# Reshaping an antibody against a small helical protein

The surface covered in this example is a patch of helices and connecting loops on a putative helix-turn-helix (HTH) protein from Microcoleaceae. Like most protein surfaces, it mixes charged, polar and nonpolar groups. The binder is an antibody Fv with a heavy chain (HC) and a light chain (LC).

Target, possibly one domain of the protein: MIEEENNQEVRRTTLSRQLREKAGLTREQLAAIIGDIAVSTLARWENNGVEPSMTRQQWHNFCRAVGVNFEDLPMVLSEKVLVA

Starting antibody: VH: QVQLVQSGAEVKKPGASVKVSCKASGYTFTRHQMHWVRQAPGQGLEWMGTIRPLFDVINYAQKFQGRVSMTRDTSTSTVYMELSSLRYEDTAVYYCARAPRYETSGGLSAYVNALGYWGQGTLVTVSS VL: QSVLTQPASVSGSPGQSITISCTGTSSDFENSDYISWYQQHPGKAPKLMIYEVSERPSGVSSRFSGSKSGNTASLTISGLQAEDEADYYCFSYDSSDGSVFGGGTKLTVL

The two are predicted to dock like this:
Amino acid sequence: MIEEENNQEVRRTTLSRQLREKAGLTREQLAAIIGDIAVSTLARWENNGVEPSMTRQQWHNFCRAVGVNFEDLPMVLSEKVLVA
Amino acid sequence: QVQLVQSGAEVKKPGASVKVSCKASGYTFTRHQMHWVRQAPGQGLEWMGTIRPLFDVINYAQKFQGRVSMTRDTSTSTVYMELSSLRYEDTAVYYCARAPRYETSGGLSAYVNALGYWGQGTLVTVSS
Amino acid sequence: QSVLTQPASVSGSPGQSITISCTGTSSDFENSDYISWYQQHPGKAPKLMIYEVSERPSGVSSRFSGSKSGNTASLTISGLQAEDEADYYCFSYDSSDGSVFGGGTKLTVL
Repeated sequence: MIEEENNQEVRRTTLSRQLREKAGLTREQLAAIIGDIAVSTLARWENNGVEPSMTRQQWHNFCRAVGVNFEDLPMVLSEKVLVA
Repeated sequence: QVQLVQSGAEVKKPGASVKVSCKASGYTFTRHQMHWVRQAPGQGLEWMGTIRPLFDVINYAQKFQGRVSMTRDTSTSTVYMELSSLRYEDTAVYYCARAPRYETSGGLSAYVNALGYWGQGTLVTVSS
Repeated sequence: QSVLTQPASVSGSPGQSITISCTGTSSDFENSDYISWYQQHPGKAPKLMIYEVSERPSGVSSRFSGSKSGNTASLTISGLQAEDEADYYCFSYDSSDGSVFGGGTKLTVL
């Protein structure tokens, strides 16, 4: 197990982080667009495996900010996935 | 086809302001971010900021905070960059550049933080 | 202010491969895969050559490739040709300043 960690470069980030970064937004900017959310909450979603929980309006704002349709999102955003 | 057509060259005195326009065509204006980048003679590229036409959220590079204002007019598909309190070192070619939008490997259409399409550039000369 | 550091110049002979580095210092750069590379010939606007570390836009030669390891991104040009002589810039997201260009690298083909 230790040797495998030393011999593999597997970079994983959560889909929520990937979407924010692809949109060119800082966590502060995305928090401002979402509304009524702390920057630290976004950081937990991105780094700590916390599934995003938002109001209907906040989800609307999020999806428009990162350029996706809500219905096209996978059911879990907190899983880390391989970086494309 | 995507086109970004910028306003013509300008000569300004120190202390004045300049407003450069960038008219977009060939795509849905509100679906793409627009960047402003400048390049002083013989120097590298310098990112100035990003405007998102759909939202009231603008990123300014810290160096220009307080001197730069970016606006848009969705009815004419035009973005503007205004730089105030001009100095001799503000002499540069100013570019607008549109971010591309590509489909991700998961099938989601998403923004890309890159400068895929560039305007022709606008020379702003600051001289007394 | 955050800076992306590139060598001021690199050179190579026709047919060789060369690599241009782009090194960041912020944790956002180390964790970001949103690096792009631009080619600029004198008097012209820059052209996007690579986005998202290693992706090529349509119409860009496969001689151009990109990679990233840790805090260093790299642009590699294989089969070097005279027309590759240009300035090259990396560009990335930086949480302190938003987005930032590297200082640029002049590629000379000898």

The patch centres on target residues 15–33 and 64–74. Antibody residues are labelled HC or LC and numbered sequentially along each chain; unlabelled residues belong to the target. All structures and binding outcomes are computational estimates, and none has been measured.

Each round makes one or two swaps in the best design so far, called the incumbent. The first incumbent is the starting antibody, which cannot be placed reliably on the target.

## Round 1: HC 109 and 110

Under HC Ser109→Pro + Ala110→Ser, the interface is predicted to weaken. Proline restricts the CDR-H3 backbone and serine adds polarity, but neither design has a dependable binding geometry, so contacts cannot explain the result. Both swaps are dropped.

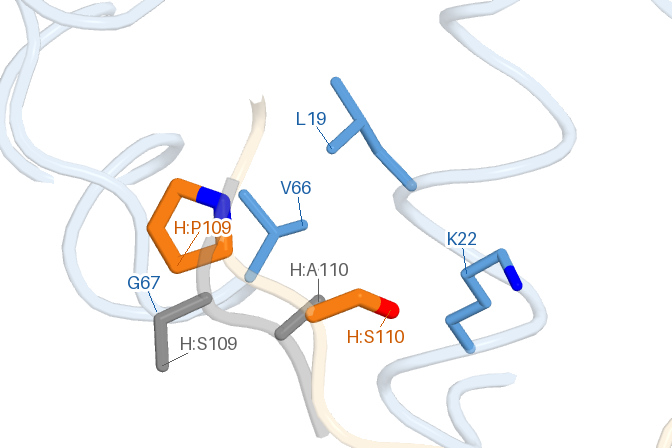
HC Ser109→Pro + Ala110→Ser, with old side chains gray, new ones orange, and target Leu19, Lys22, Val66 and Gly67 blue. In every panel, a dashed line is a polar contact in that particular model; the description keeps to bonds found in a majority of the models.

## Round 2: HC 101 and 108

If HC Arg101→Lys + Leu108→Arg is made, the antibody is predicted to bind worse. CDR-H3 keeps one positive charge and gains another at the expense of a nonpolar side chain. Its placement remains uncertain, leaving the cause unknown, and the incumbent stays.

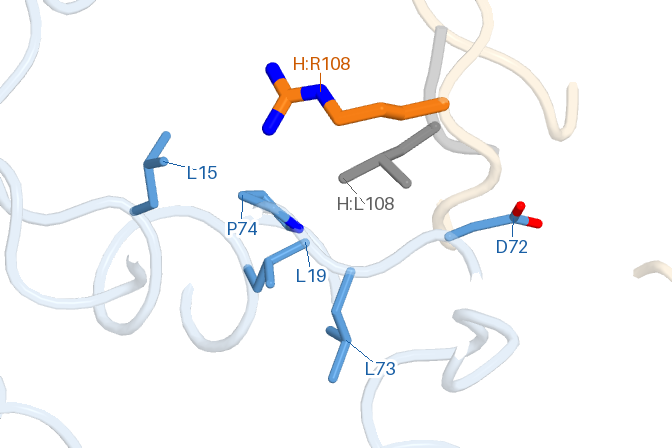
HC Leu108→Arg beside target Leu15, Leu19, Asp72, Leu73 and Pro74.

## Round 3: HC 108 and 112

For HC Leu108→His + Val112→Asn, we expect weaker binding than the incumbent's. Both swaps make CDR-H3 more polar, but again there are no trustworthy contacts to interpret. The starting antibody is retained.

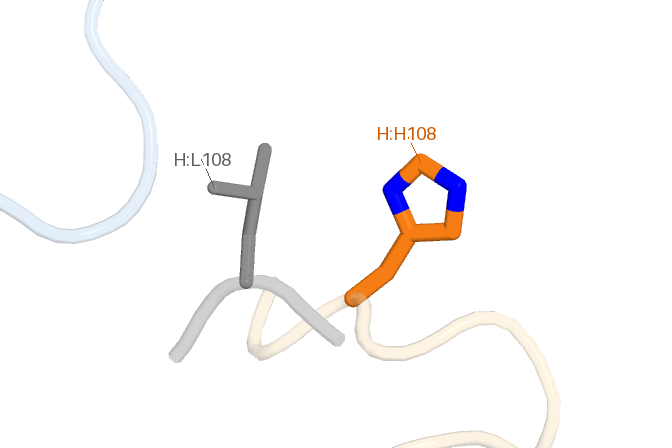
HC Leu108→His, with the old binder laid onto the new pose and no target residue near enough to draw.

## Round 4: HC 52 and LC 95

HC Arg52→Tyr + LC Ser95→Val is expected to raise affinity. The antibody now takes a defined position. In CDR-H2, HC Tyr52 rests against Leu25 and Ala65 and hydrogen-bonds to the backbone of Arg64 and Ala65. In CDR-L3, LC Val95 covers the loop formed by Gly24, Leu25 and Thr26.

Tyrosine plausibly suits a site where nonpolar side chains adjoin accessible backbone, while valine offers the loop a compact nonpolar partner. Their contributions cannot be separated here, and both carry forward.

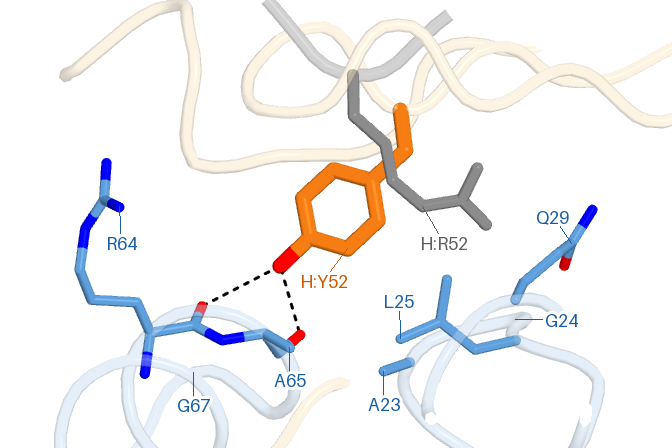
HC Arg52→Tyr among target Leu25, Gln29, Arg64 and Ala65.

## Round 5: LC 93

Under LC Tyr93→Phe, the modelled interface becomes much weaker. The CDR-L3 tyrosine lies against Gly24, whereas the variant cannot be positioned reliably. Only a hydroxyl is removed, which suggests a polar role that the Gly24 contact does not reveal. Tyrosine stays.

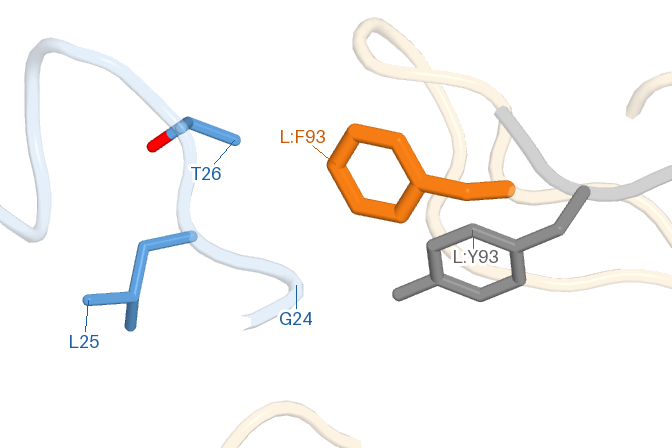
LC Tyr93→Phe beside target Gly24, Leu25 and Thr26.

## Round 6: HC 111 and LC 55

If HC Tyr111→Glu + LC Glu55→Trp is made, predicted binding is far worse. In the incumbent, HC Tyr111 nestles among Lys22, Ala23, Val66 and Gly67, while LC Glu55 in CDR-L2 only grazes Ala84. The variant loses its defined placement and is discarded. Putting a charge into the ring's largely nonpolar site is a likely cause, although the bulky tryptophan may contribute.

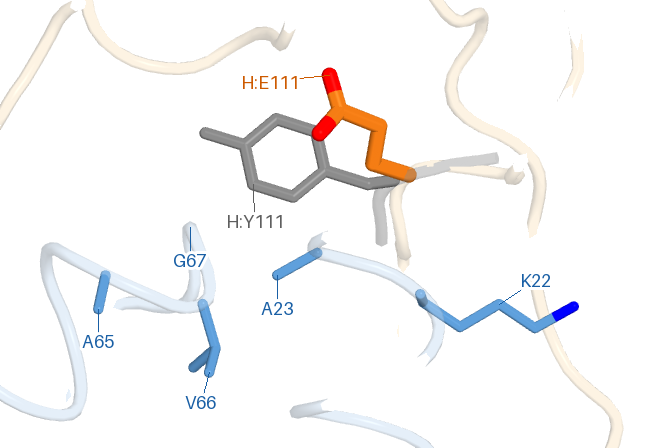
HC Tyr111→Glu among target Lys22, Ala23, Val66 and Gly67.

## Round 7: HC 33 and 113

For HC Gln33→Val + Asn113→Trp, we expect much weaker binding. Both original amides hydrogen-bond to target backbone: HC Gln33 in CDR-H1 at Ala23, and HC Asn113, which also contacts Lys22, at Glu21. Valine's side chain cannot make such a bond, and tryptophan may be too large. The variant has no dependable placement, and the incumbent stands.

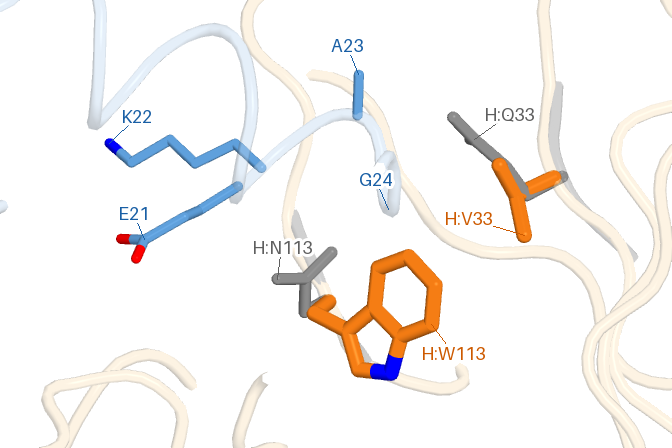
HC Gln33→Val + Asn113→Trp, laid onto the earlier design's pose, near target Glu21 through Gly24.

## Round 8: HC 111

HC Tyr111→Phe is expected to raise affinity. The ring meets Lys22, Ala23, Val66 and Gly67 both before and after, so no new contact explains the gain. Perhaps the tyrosine hydroxyl gives up water here without finding a compensating partner. The swap is kept, and the contrast with round 5 shows how much the same chemical change depends on its surroundings.

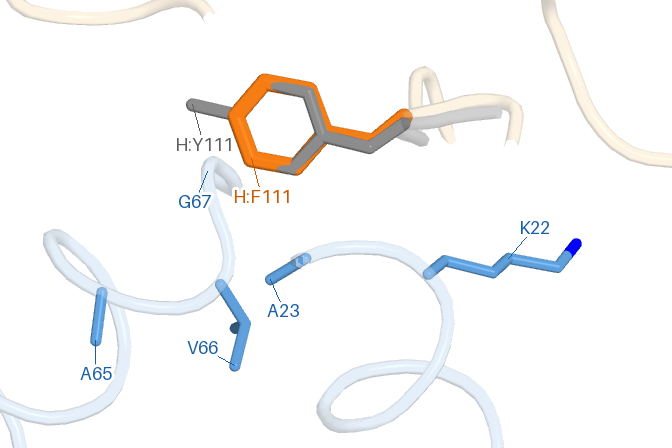
HC Tyr111→Phe among target Lys22, Ala23, Val66 and Gly67.

## Round 9: HC 54 and LC 31

Under HC Leu54→Glu + LC Asn31→Tyr, the interface is predicted to strengthen. Where HC Leu54 simply leans on Arg64, glutamate forms a salt bridge with it. In CDR-L1, LC Asn31 brushes Arg11, and tyrosine extends that faint contact to Arg17 and Glu21. Charge pairing is the likelier explanation, though it is not tested alone. Both swaps enter the incumbent.

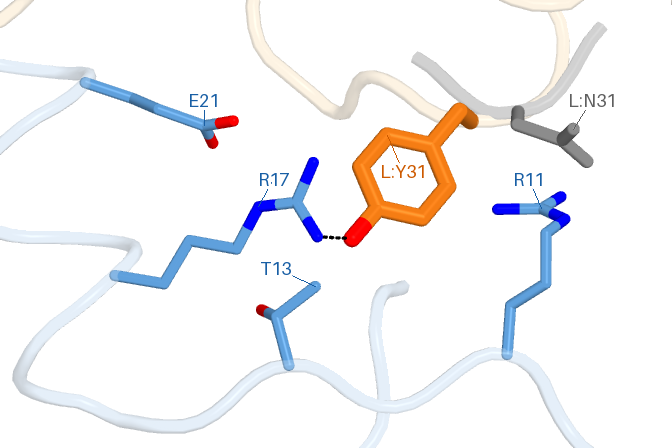
LC Asn31→Tyr near target Arg11, Thr13, Arg17 and Glu21.

## Round 10: HC 113 and LC 34

If HC Asn113→Ser + LC Tyr34→Val is made, the antibody is predicted to bind about equally well. Serine loses the backbone bond at Glu21 and only skims Lys22. Valine gives up the tyrosine's hydrogen bond to Glu21 and its packing against Glu21 and Lys22. The contacts do not explain why these losses cost so little. Neither swap is adopted.

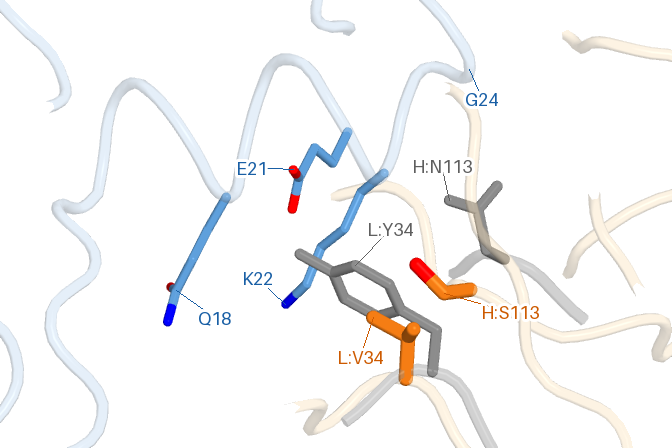
HC Asn113→Ser + LC Tyr34→Val near target Gln18, Glu21, Lys22 and Gly24.

## Round 11: HC 52

For HC Tyr52→Met, we expect binding weaker than the incumbent's. Methionine makes no lasting contact, forfeiting the packing against Leu25 and Ala65 and the backbone bonds at Arg64 and Ala65. This single swap suggests that a flexible nonpolar chain cannot replace a rigid ring tipped with a hydroxyl. Tyrosine remains.

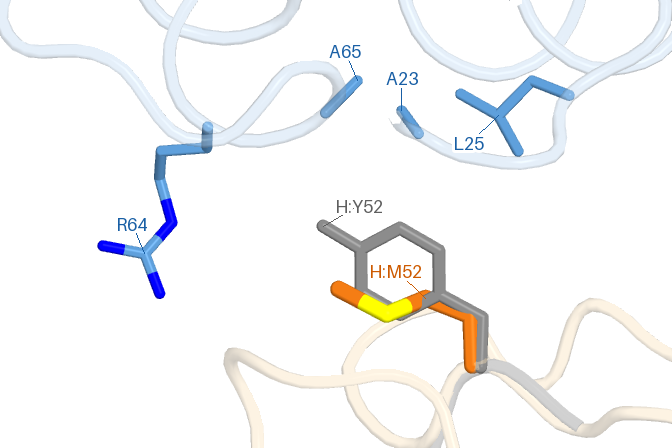
HC Tyr52→Met beside target Ala23, Leu25, Arg64 and Ala65.

## Round 12: HC 110 and 113

HC Ala110→Met + Asn113→Gln is expected to raise affinity. Alanine makes no persistent contact, whereas methionine reaches Leu15, Gln18, Leu19 and Lys22 along one helix face. Glutamine moves the backbone hydrogen bond from Glu21 to Lys22, keeps the Lys22 packing and adds Gly24. Nearby, HC Gln33 loses its packing against Ala23.

The longer side chains appear to bury more surface while preserving a backbone bond, although neither can be credited alone. Both carry forward.

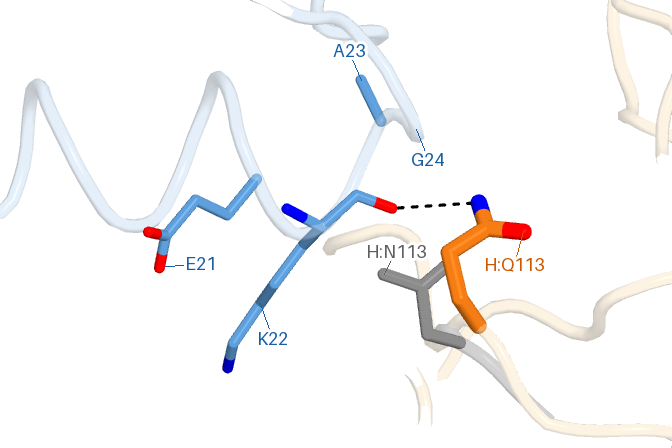
HC Asn113→Gln beside target Glu21, Lys22, Ala23 and Gly24.

## Round 13: HC 111 and 112

Under HC Phe111→Asn + Val112→Asn, the computed interface weakens. HC Asn111 only grazes Lys22, Ala23 and Val66, and misses Gly67, all of which the ring covers. HC 112 brushes Lys22 either way. Emptying the aromatic site probably outweighs a new contact between HC Leu108 and Pro74. The pair is rejected.

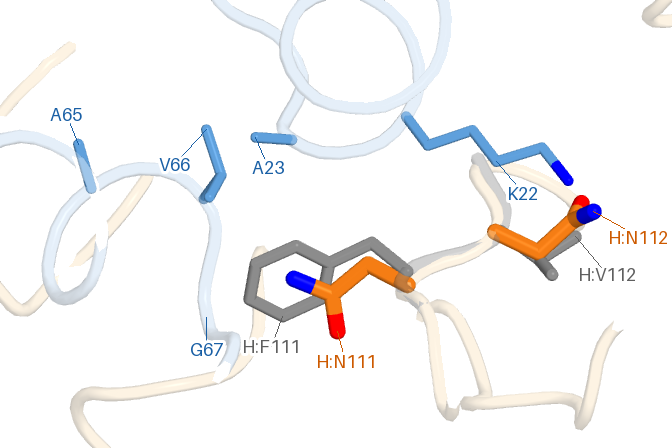
HC Phe111→Asn + Val112→Asn near target Lys22, Ala23, Val66 and Gly67.

## Round 14: HC 56 and LC 31

If HC Asp56→Asn + LC Tyr31→Asp is made, predicted binding is about the same. HC 56 engages the target in neither form. LC Tyr31 has no sustained contact in this incumbent, and aspartate only just reaches Arg11. Both positions seem peripheral, which fits the salt-bridge reading of round 9. The incumbent is unchanged.

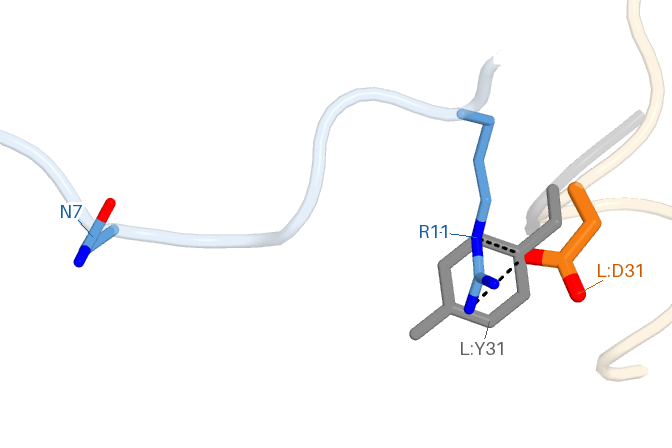
LC Tyr31→Asp near target Asn7 and Arg11.

## Round 15: HC 52 and 58

For HC Tyr52→Leu + Ile58→Lys, we expect far weaker binding. Leucine loses the tyrosine's backbone bonds and makes only glancing contact with Ala23, Leu25 and Ala65. HC 58 skims Gln29 in both forms.

Elsewhere, HC Gln33 loses its bond to Ala23 and HC Gln113 leaves Gly24, although LC Tyr31 gains a backbone hydrogen bond with Arg11. Given round 11, losing tyrosine probably explains part of the decline, and lysine may add to it. Neither swap is kept.

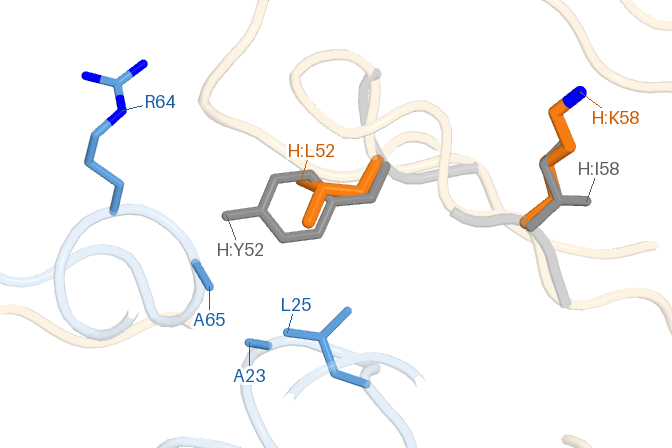
HC Tyr52→Leu + Ile58→Lys near target Ala23, Leu25, Arg64 and Ala65.

## Round 16: HC 55 and 57

HC Phe55→Pro + Val57→Ile is expected to lower affinity sharply. Proline retains the ring's contacts with Ile33 and Ala65 but loses Arg64. Isoleucine keeps Leu25 and trades Gln29 for Ile33.

The unchanged HC Tyr52 loses its backbone bonds at Arg64 and Ala65 and its packing against Ala65, instead touching Gly24 and bonding to that backbone. HC Leu108 picks up Leu73. The swaps may reshape CDR-H2 and so redirect the tyrosine. The incumbent stands.

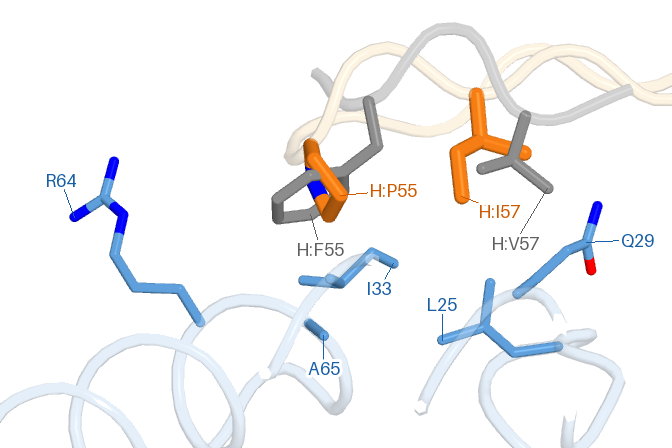
HC Phe55→Pro + Val57→Ile among target Leu25, Gln29, Ile33, Arg64 and Ala65.

## The resulting design

The best design emerges from round 12. It carries HC Arg52→Tyr + Leu54→Glu + Ala110→Met + Tyr111→Phe + Asn113→Gln and LC Asn31→Tyr + Ser95→Val. Its interface is modelled with confidence, and its predicted binding is far better than the starting antibody's.

Final antibody: VH: QVQLVQSGAEVKKPGASVKVSCKASGYTFTRHQMHWVRQAPGQGLEWMGTIYPEFDVINYAQKFQGRVSMTRDTSTSTVYMELSSLRYEDTAVYYCARAPRYETSGGLSMFVQALGYWGQGTLVTVSS VL: QSVLTQPASVSGSPGQSITISCTGTSSDFEYSDYISWYQQHPGKAPKLMIYEVSERPSGVSSRFSGSKSGNTASLTISGLQAEDEADYYCFSYDVSDGSVFGGGTKLTVL

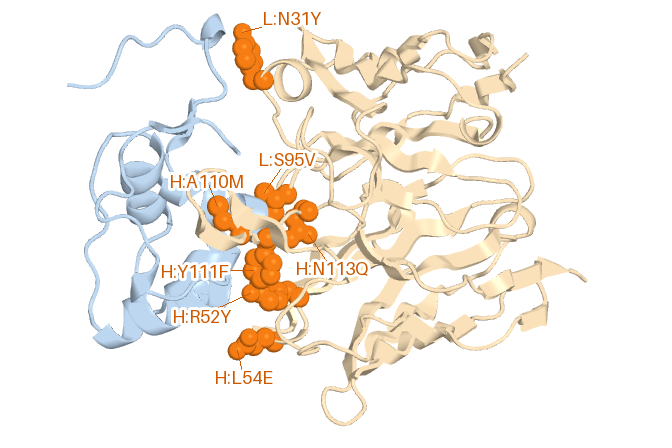
The final complex, with the target pale blue, the antibody pale orange, and side chains that differ from the start as orange spheres.

## What this target wants from a binder

The predictions favor aromatic anchors between target segments 22–25 and 64–67: tyrosine at HC 52 to bond with backbone, and phenylalanine at HC 111 for nonpolar packing. Around them, the preferred design places HC Met110 along the helix bearing Leu15 and Leu19, LC Val95 over the Leu25 loop, HC Phe55 against Ile33, and acidic HC Glu54 opposite Arg64. Support for these four comes only from paired swaps.

Target backbone is a recurring partner. In the final model, HC Gln33 and HC Gln113 bond to it at Ala23 and Lys22, respectively, and LC Tyr93 does so at Glu21, which may explain why its hydroxyl matters. LC 31 and HC 56 appear more tolerant.

The predictions argue against aliphatic replacements at HC 52, acidic or small polar residues at HC 111, and removing the LC Tyr93 hydroxyl. More tentatively, they disfavor great bulk at HC 113 and proline at HC 55, either of which may disturb the backbone hydrogen bonds.